Q: What is the target, and how does the starting design sit on it?

Target, magnesium-dependent phosphatase-1 from Chiloscyllium: MAKPKLVVFDLDYTLWPFWVDTHVDPPFRKERNGKIVDSAGRTINLYAEVTEVLQTLQRDGIQIAAASRTGEVAGANQLLNLFKLDSYFIQKEIYPGSKVTHFTRINQATRTQFSEMIFFDDEHRNIVDVGKLGE

Starting minibinder: MEKFPPLPPYLNKKEREKIIMKIIKLFLKLAFEIFDKYDDEEEAKKELKKLIEEFKKKYGDERNVLIIN

Backbone model:
């Protein structure tokens, strides 16, 4: 096993405490006071310290990617943009389907071996499916 | 010595939301310290596997972590 070079984050319940396709109403906007809201006026927040964790990884030379199975592709990308997170991610894979596809594309796009990746996800099924890539 | 302290037992949902990145940050710090400490990849791999199991034991109800082998 090589030293990890890439950290891959899920989005829902990893960067923010909701399902972007279910719990909130895209499109999103930034109000004049800096608040980010959905179309129903609901305030949208990341988990605490998300930006700090991403900044620390980037400062330490660790690459960052996103992998999400959401069908709300436009809304997820809009949130990453409004929260100014885009520049942290060298690769974003956001679309439905097994995360085996997401990780195969991340591997190809970043030239990072699977054995060099750390993955955080709140859903056990995704951990099981992606773990098969190391077999 | 515990590498991962237990979560406070009285955390409500909002308080747990505040600690998700803290436990991720702690895991990442310890994981990369293993590779600073151990030059031998097999020793580093063994220690990282232990770290993953300890993380799952302490925080697996809140967050999953995987190193792809």
């Amino acid at each position: 096993m090589a030293k990890p070079k890439l950290v891959v984050f899920d989005l829902d319940y990893t960067l923010w405490p909701f399902w972007v396709d279910t719990h909130v109403d895209p499109p999103f906007r930034k109000e004049r006071n800096g608040k980010i809201v959905d179309s129903a006026g609901r305030t949208i927040n990341l988990y605490a310290e998300v930006t700090e964790v991403l900044q620390t990884l980037q400062r330490d030379g660790i690459q960052i990617a996103a992998a999400s199975r959401t069908g709300e592709v436009a809304g997820a990308n809009q949130l990453l943009n409004l929260f100014k997170l885009d520049s942290y991610f060298i690769q974003k894979e956001i679309y439905p389907g097994s995360k085996v596809t997401h990780f195969t594309r991340i591997n190809q796009a970043t030239r990072t071996q699977f054995s060099e990746m750390i993955f955080f996800d709140d859903e056990h099924r995704n951990i099981v499916d992606v773990g098969k890539l190391g077999e | 010595m515990e590498k991962f302290p237990p979560l406070p037992p009285y955390l409500n949902k909002k308080e747990r939301e505040k600690i998700i990145m803290k436990i991720i940050k702690l895991f990442l710090k310890l994981a990369f310290e293993i590779f600073d400490k151990y030059d031998d990849e097999e020793e580093a791999k063994k220690e990282l596997k232990k770290l993953i199991e300890e993380f799952k034991k302490k925080y697996g109800d809140e967050r999953n972590v995987l190193i792809i082998n």

A: The binder's first helix lies across the target's Tyr47, Val53, Leu57, Ile118 and Phe120, reaching Lys3 and Pro4. Near its C-terminus, a short binder strand pairs with the target backbone at Phe119 and Asp121. All structures and outcomes here are predictions from evaluating modelled complexes, not measurements.

Q: What does mutating binder Ile68 to Leu do?

A: It scores below the starting design. Leucine keeps most of the hydrophobic contacts and adds a backbone hydrogen bond to target Met117, but loses target Leu133. Isoleucine's shape may fit this patch better.

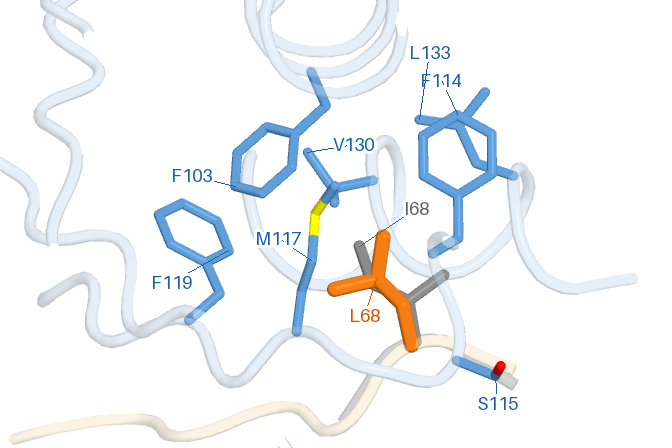
Ile68 to Leu near target Phe114, Met117 and Leu133, with the old side chain gray, the new one orange and target residues blue. Each close-up shows one of several predicted models, with close polar atoms joined by dashes; the text counts only contacts that most of the models share.

Q: And Phe35 to Glu?

A: The modelled interaction gets much weaker. Glutamate still touches target Lys3 and Pro4, but other binder contacts with target Met1 and Ile118 disappear. A charged group probably replaces the ring's broad packing surface poorly.

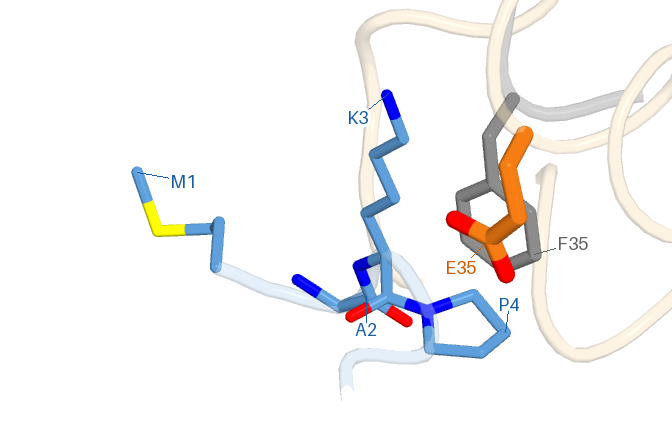
Phe35 to Glu beside target Met1, Ala2, Lys3 and Pro4.

Q: What about Leu28 to Gln, Phe32 to Leu and Arg63 to His together?

A: The combination scores far below the start, and no reliable binding arrangement emerges. Both hydrophobic residues had contacted target Ile118, while the arginine hydrogen-bonded to target Tyr13 and Thr14. This round cannot separate their effects.

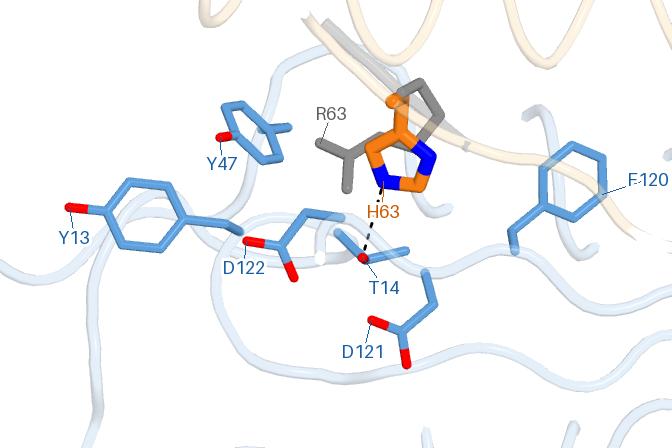
Arg63 to His near target Tyr13, Thr14 and Asp122.

Q: How does Asn64 to Asp fare?

A: It is predicted to be neutral, so the starting design stays. The similarly sized aspartate preserves backbone pairing with target Asp121. It gains a hydrogen bond to target His124 while binder Arg63 loses one to target Thr14, perhaps an even trade.

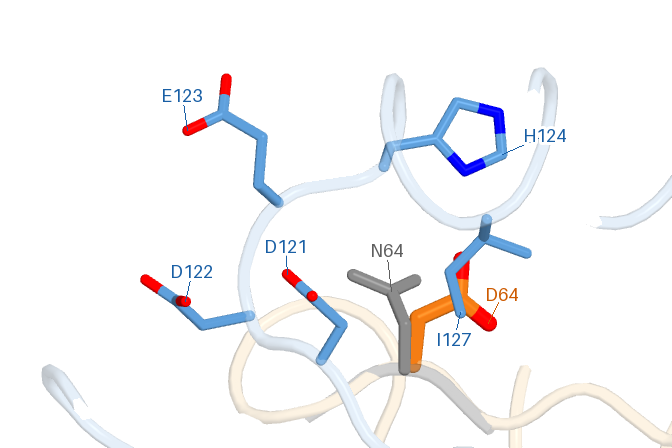
Asn64 to Asp among target Asp121, His124 and Ile127.

Q: Next is Glu17 to Arg.

A: It underperforms in silico. Glutamate rested against target Pro17 and Tyr47, whereas arginine reaches target Tyr13 and forms a salt bridge with Asp122. The new charge pair apparently does not repay the lost packing.

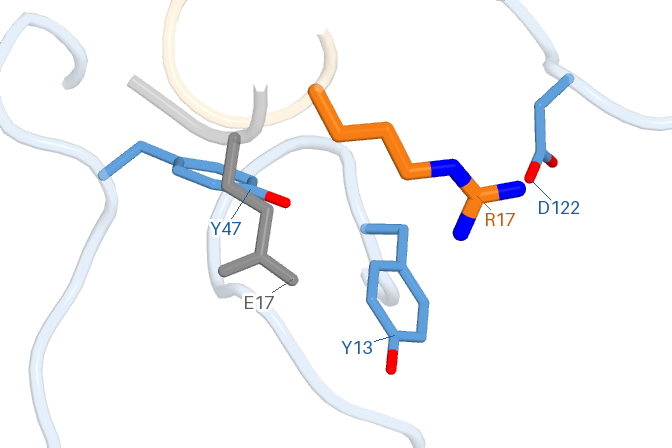
Glu17 to Arg near target Tyr13, Tyr47 and Asp122, with the old binder overlaid on the new pose.

Q: What happens with Ala44 to Val?

A: This is predicted to be beneficial and becomes the best design so far. Neither residue, in the binder's second helix, touches the target consistently. Elsewhere, binder Glu17 gains a backbone hydrogen bond to target Ala48, and binder Ile24 and Phe35 reach target Phe9 and Ala2 respectively, though binder Phe32 leaves target Ile118. Valine may act indirectly by adjusting how the helices pack.

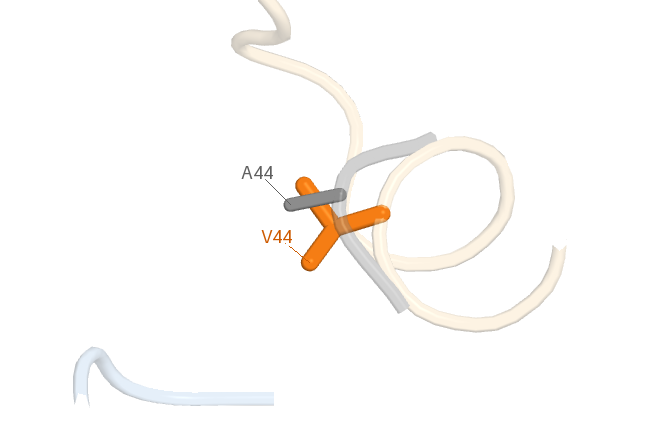
Ala44 to Val, with no target residue close enough to draw.

Q: With Val44 kept, what does Leu28 to Ser do?

A: It is predicted to be strongly deleterious, leaving no dependable pose. Leucine sat against target Leu57, Ile118 and Phe120, and a small polar serine probably leaves that hydrophobic patch unfilled.

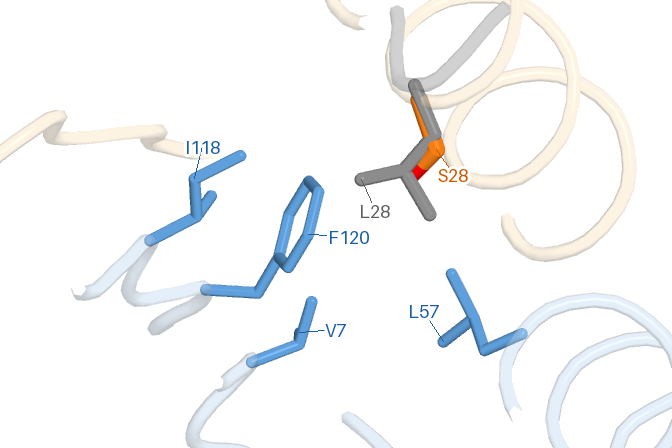
Leu28 to Ser facing target Val7, Leu57, Ile118 and Phe120.

Q: And Glu17 to Met, Asn64 to His and Asn69 to Leu?

A: Together they score far below the best design so far. The binder shifts, and His64 only grazes target Asp122, without asparagine's backbone pairing to Asp121. Binder Met17 keeps its packing but loses the bond to target Ala48, and Leu69 finds no lasting partner. The disrupted strand is a plausible cause, though no mutation is isolated.

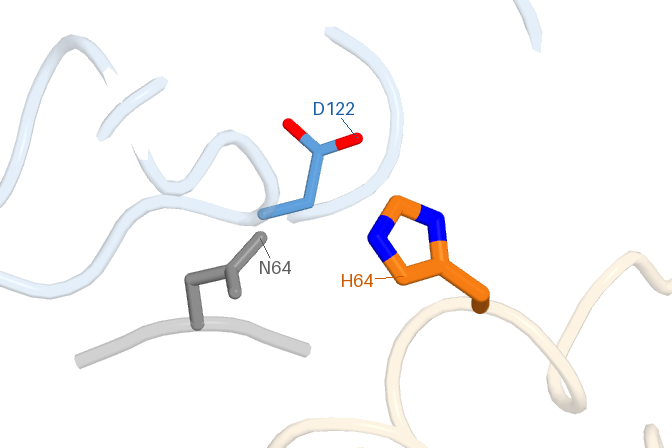
Asn64 to His beside target Asp122, with the old binder overlaid on the new pose.

Q: What about Arg63 to Tyr, Ile67 to Pro and Ile68 to Lys?

A: The modelled interaction weakens sharply. Tyr63 lacks the hydrogen bonds to target Tyr13 and Thr14, Pro67 leaves target Ile118, and Lys68 abandons the patch around target Phe114 and Val130. Strand pairing with target Asp121 also goes. Any of the three could contribute.

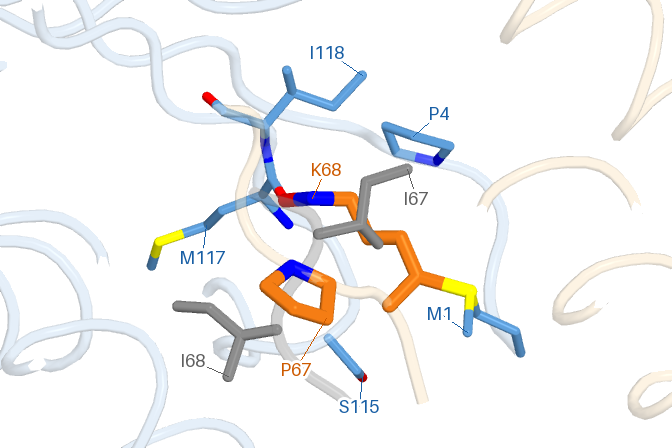
Ile68 to Lys and Ile67 to Pro near target Met1, Met117 and Ile118, with the old binder overlaid on the new pose.

Q: How does Leu66 to Met compare?

A: It scores below the best design so far. This strand residue keeps its backbone bond to target Phe119 but stops packing against that residue and target Val130. Branched leucine seems to fill the space better than flexible methionine.

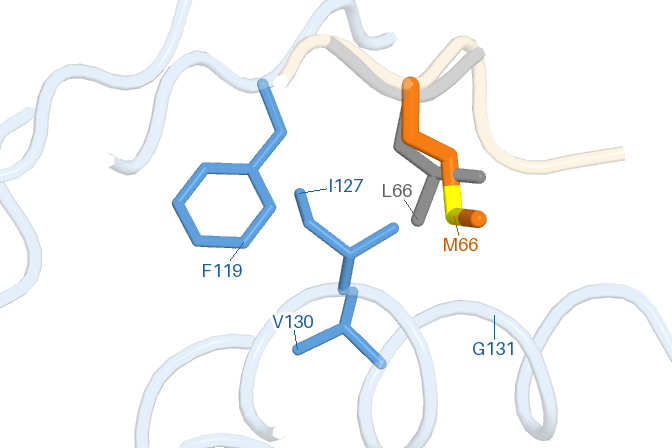
Leu66 to Met among target Phe119, Ile127, Val130 and Gly131.

Q: And Glu62 to Ala, Leu66 to Trp and Ile67 to Val?

A: The set is predicted to be deleterious. Trp66 touches only target Ile127 and loses the backbone bond to Phe119, Val67 keeps target Ile118 but not Met1, and Ala62 drops a marginal contact with target Asp122. Tryptophan may be too bulky, but the three effects are entangled.

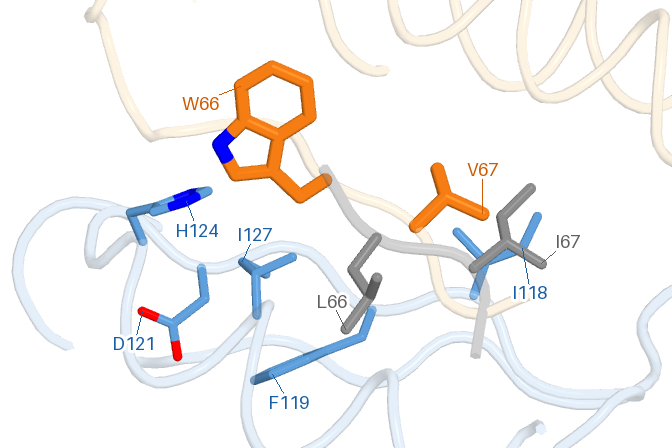
Leu66 to Trp and Ile67 to Val near target Ile118, Phe119 and Ile127, with the old binder overlaid on the new pose.

Q: What does Glu17 to Arg do now that Val44 is present?

A: It underperforms heavily in silico. Arginine again turns to target Tyr13, this time with a backbone hydrogen bond to Tyr47 and no salt bridge. Packing on target Pro17 and Tyr47 and the bond to Ala48 are lost, suggesting again that arginine fits this site poorly.

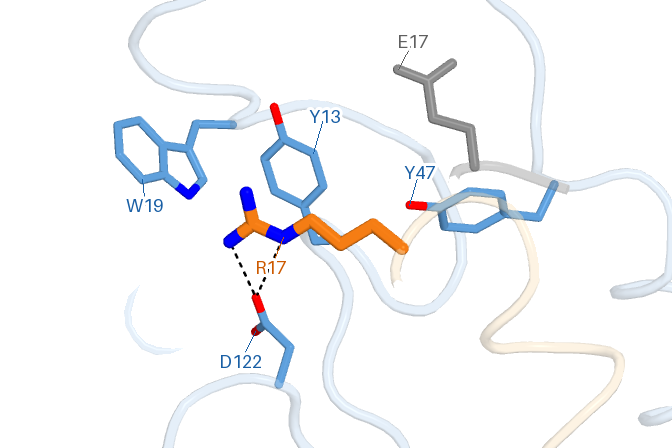
Glu17 to Arg near target Tyr13, Trp19, Tyr47 and Asp122, with the old binder overlaid on the new pose.

Q: What about Lys25 to Arg, Phe35 to Tyr and Asn69 to Phe?

A: The modelled interaction gets stronger, and all three mutations carry forward. Arg25 moves its salt bridge from target Glu52 to Glu49, Tyr35 preserves aromatic packing on the target's N-terminus, and Phe69 settles against target Met1, which asparagine only brushed. Binder Val44 also reaches Met1, while binder Ile68 loses target Phe103 and Leu133, so those two contacts appear dispensable here. No single mutation can take the credit.

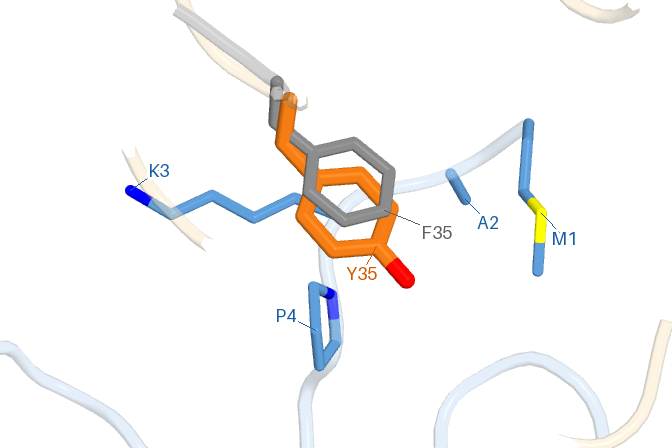
Phe35 to Tyr beside target Met1, Ala2, Lys3 and Pro4.

Q: On that design, how does Leu28 to Gln fare alone?

A: It scores far lower. Glutamine still reaches target Leu57 and Phe120 but loses Ile118. As with serine, a polar group seems ill suited to this hydrophobic patch, even with a longer side chain.

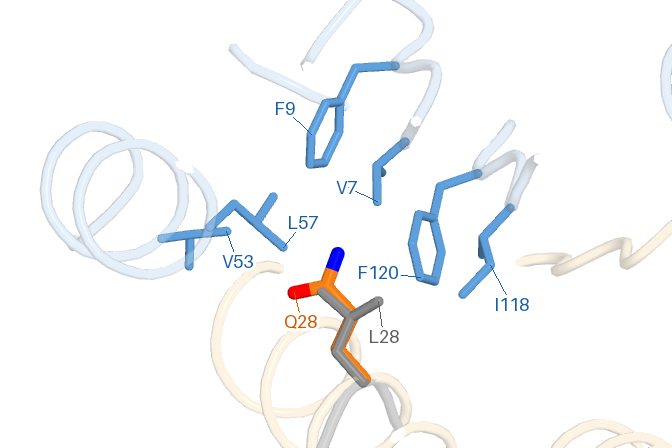
Leu28 to Gln facing target Leu57, Ile118 and Phe120.

Q: And Val65 to Ala?

A: It underperforms the best design so far in silico. Alanine still touches target Phe120, but binder Leu66 stops packing on target Phe119, and contacts around the target's N-terminus rearrange. Valine's greater surface and preference for strands may steady this segment.

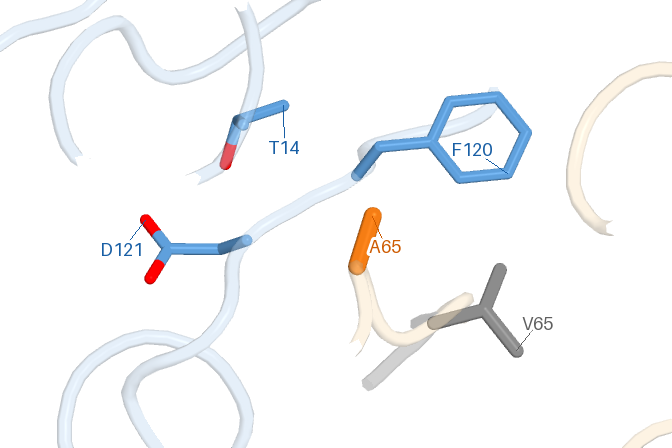
Val65 to Ala near target Thr14, Phe120 and Asp121, with the old binder overlaid on the new pose.

Q: What about Val65 to Trp?

A: This is predicted to be highly deleterious. Tryptophan loses target Phe120 and only skims Asp121 and Asp122. Taken with alanine, this suggests room for a medium-sized side chain but not a large ring system.

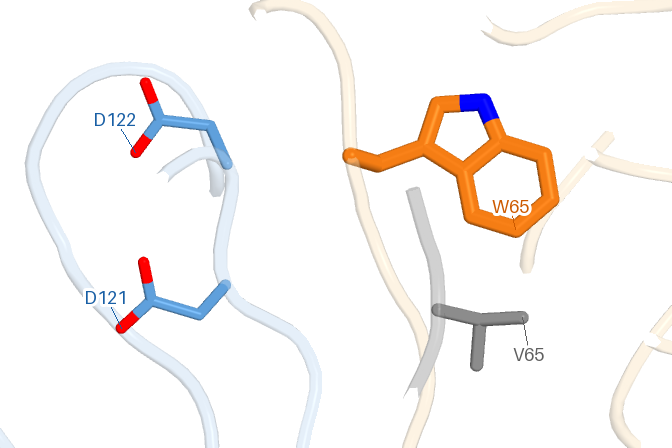
Val65 to Trp beside target Asp121 and Asp122, with the old binder overlaid on the new pose.

Q: What does Arg63 to Gln do?

A: It outperforms the best design so far in silico and is kept. Glutamine packs against less of the target, but retains the hydrogen bonds to target Thr14 and the Tyr13 backbone, and adds bonds to the backbone of target Asp121 and Asp122. Its amide both donates and accepts hydrogen bonds, which probably suits these loops.

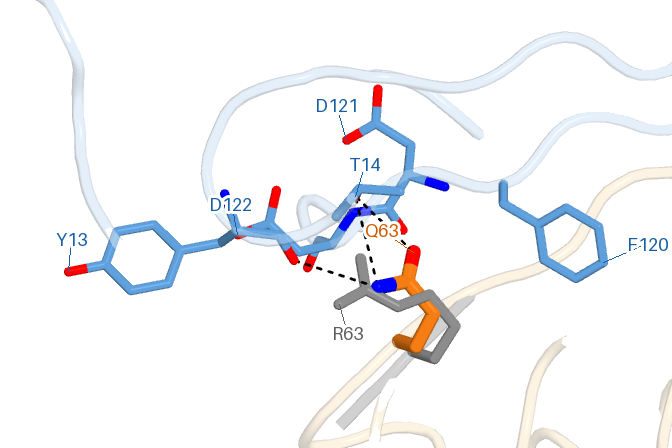
Arg63 to Gln among target Tyr13, Thr14, Asp121 and Asp122.

Q: Which design is best overall?

A: The one combining Ala44 to Val, Lys25 to Arg, Phe35 to Tyr, Asn69 to Phe and Arg63 to Gln. It scores far above the start, with a confidently predicted interface.

Final design: MEKFPPLPPYLNKKEREKIIMKIIRLFLKLAFEIYDKYDDEEEVKKELKKLIEEFKKKYGDEQNVLIIF

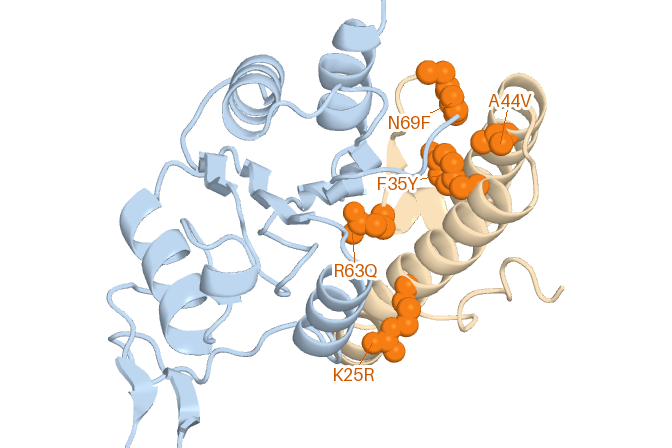
The final complex, with the target pale blue, the binder pale orange and side chains that differ from the start as orange spheres.

Q: What does this target want from a binder?

A: The predictions favor a helix with a hydrophobic face, especially binder Leu28 against target Leu57, Ile118 and Phe120, and an aromatic residue at binder position 35 against target Lys3 and Pro4. Binder Glu17 suits target Pro17 and Tyr47, and Val44 appears to help indirectly. Binder Arg25 and Phe69 are favored only as part of a combination.

They also favor a strand paired with target Phe119 and Asp121. On the binder, that means Asn or Asp at 64, valine at 65 and leucine at 66, flanked by a hydrogen-bonding glutamine at 63 and isoleucine at 68. They disfavor polar residues at 28, glutamate at 35, arginine at 17, shrinking or greatly enlarging 65, and changes that break the strand's backbone pairing.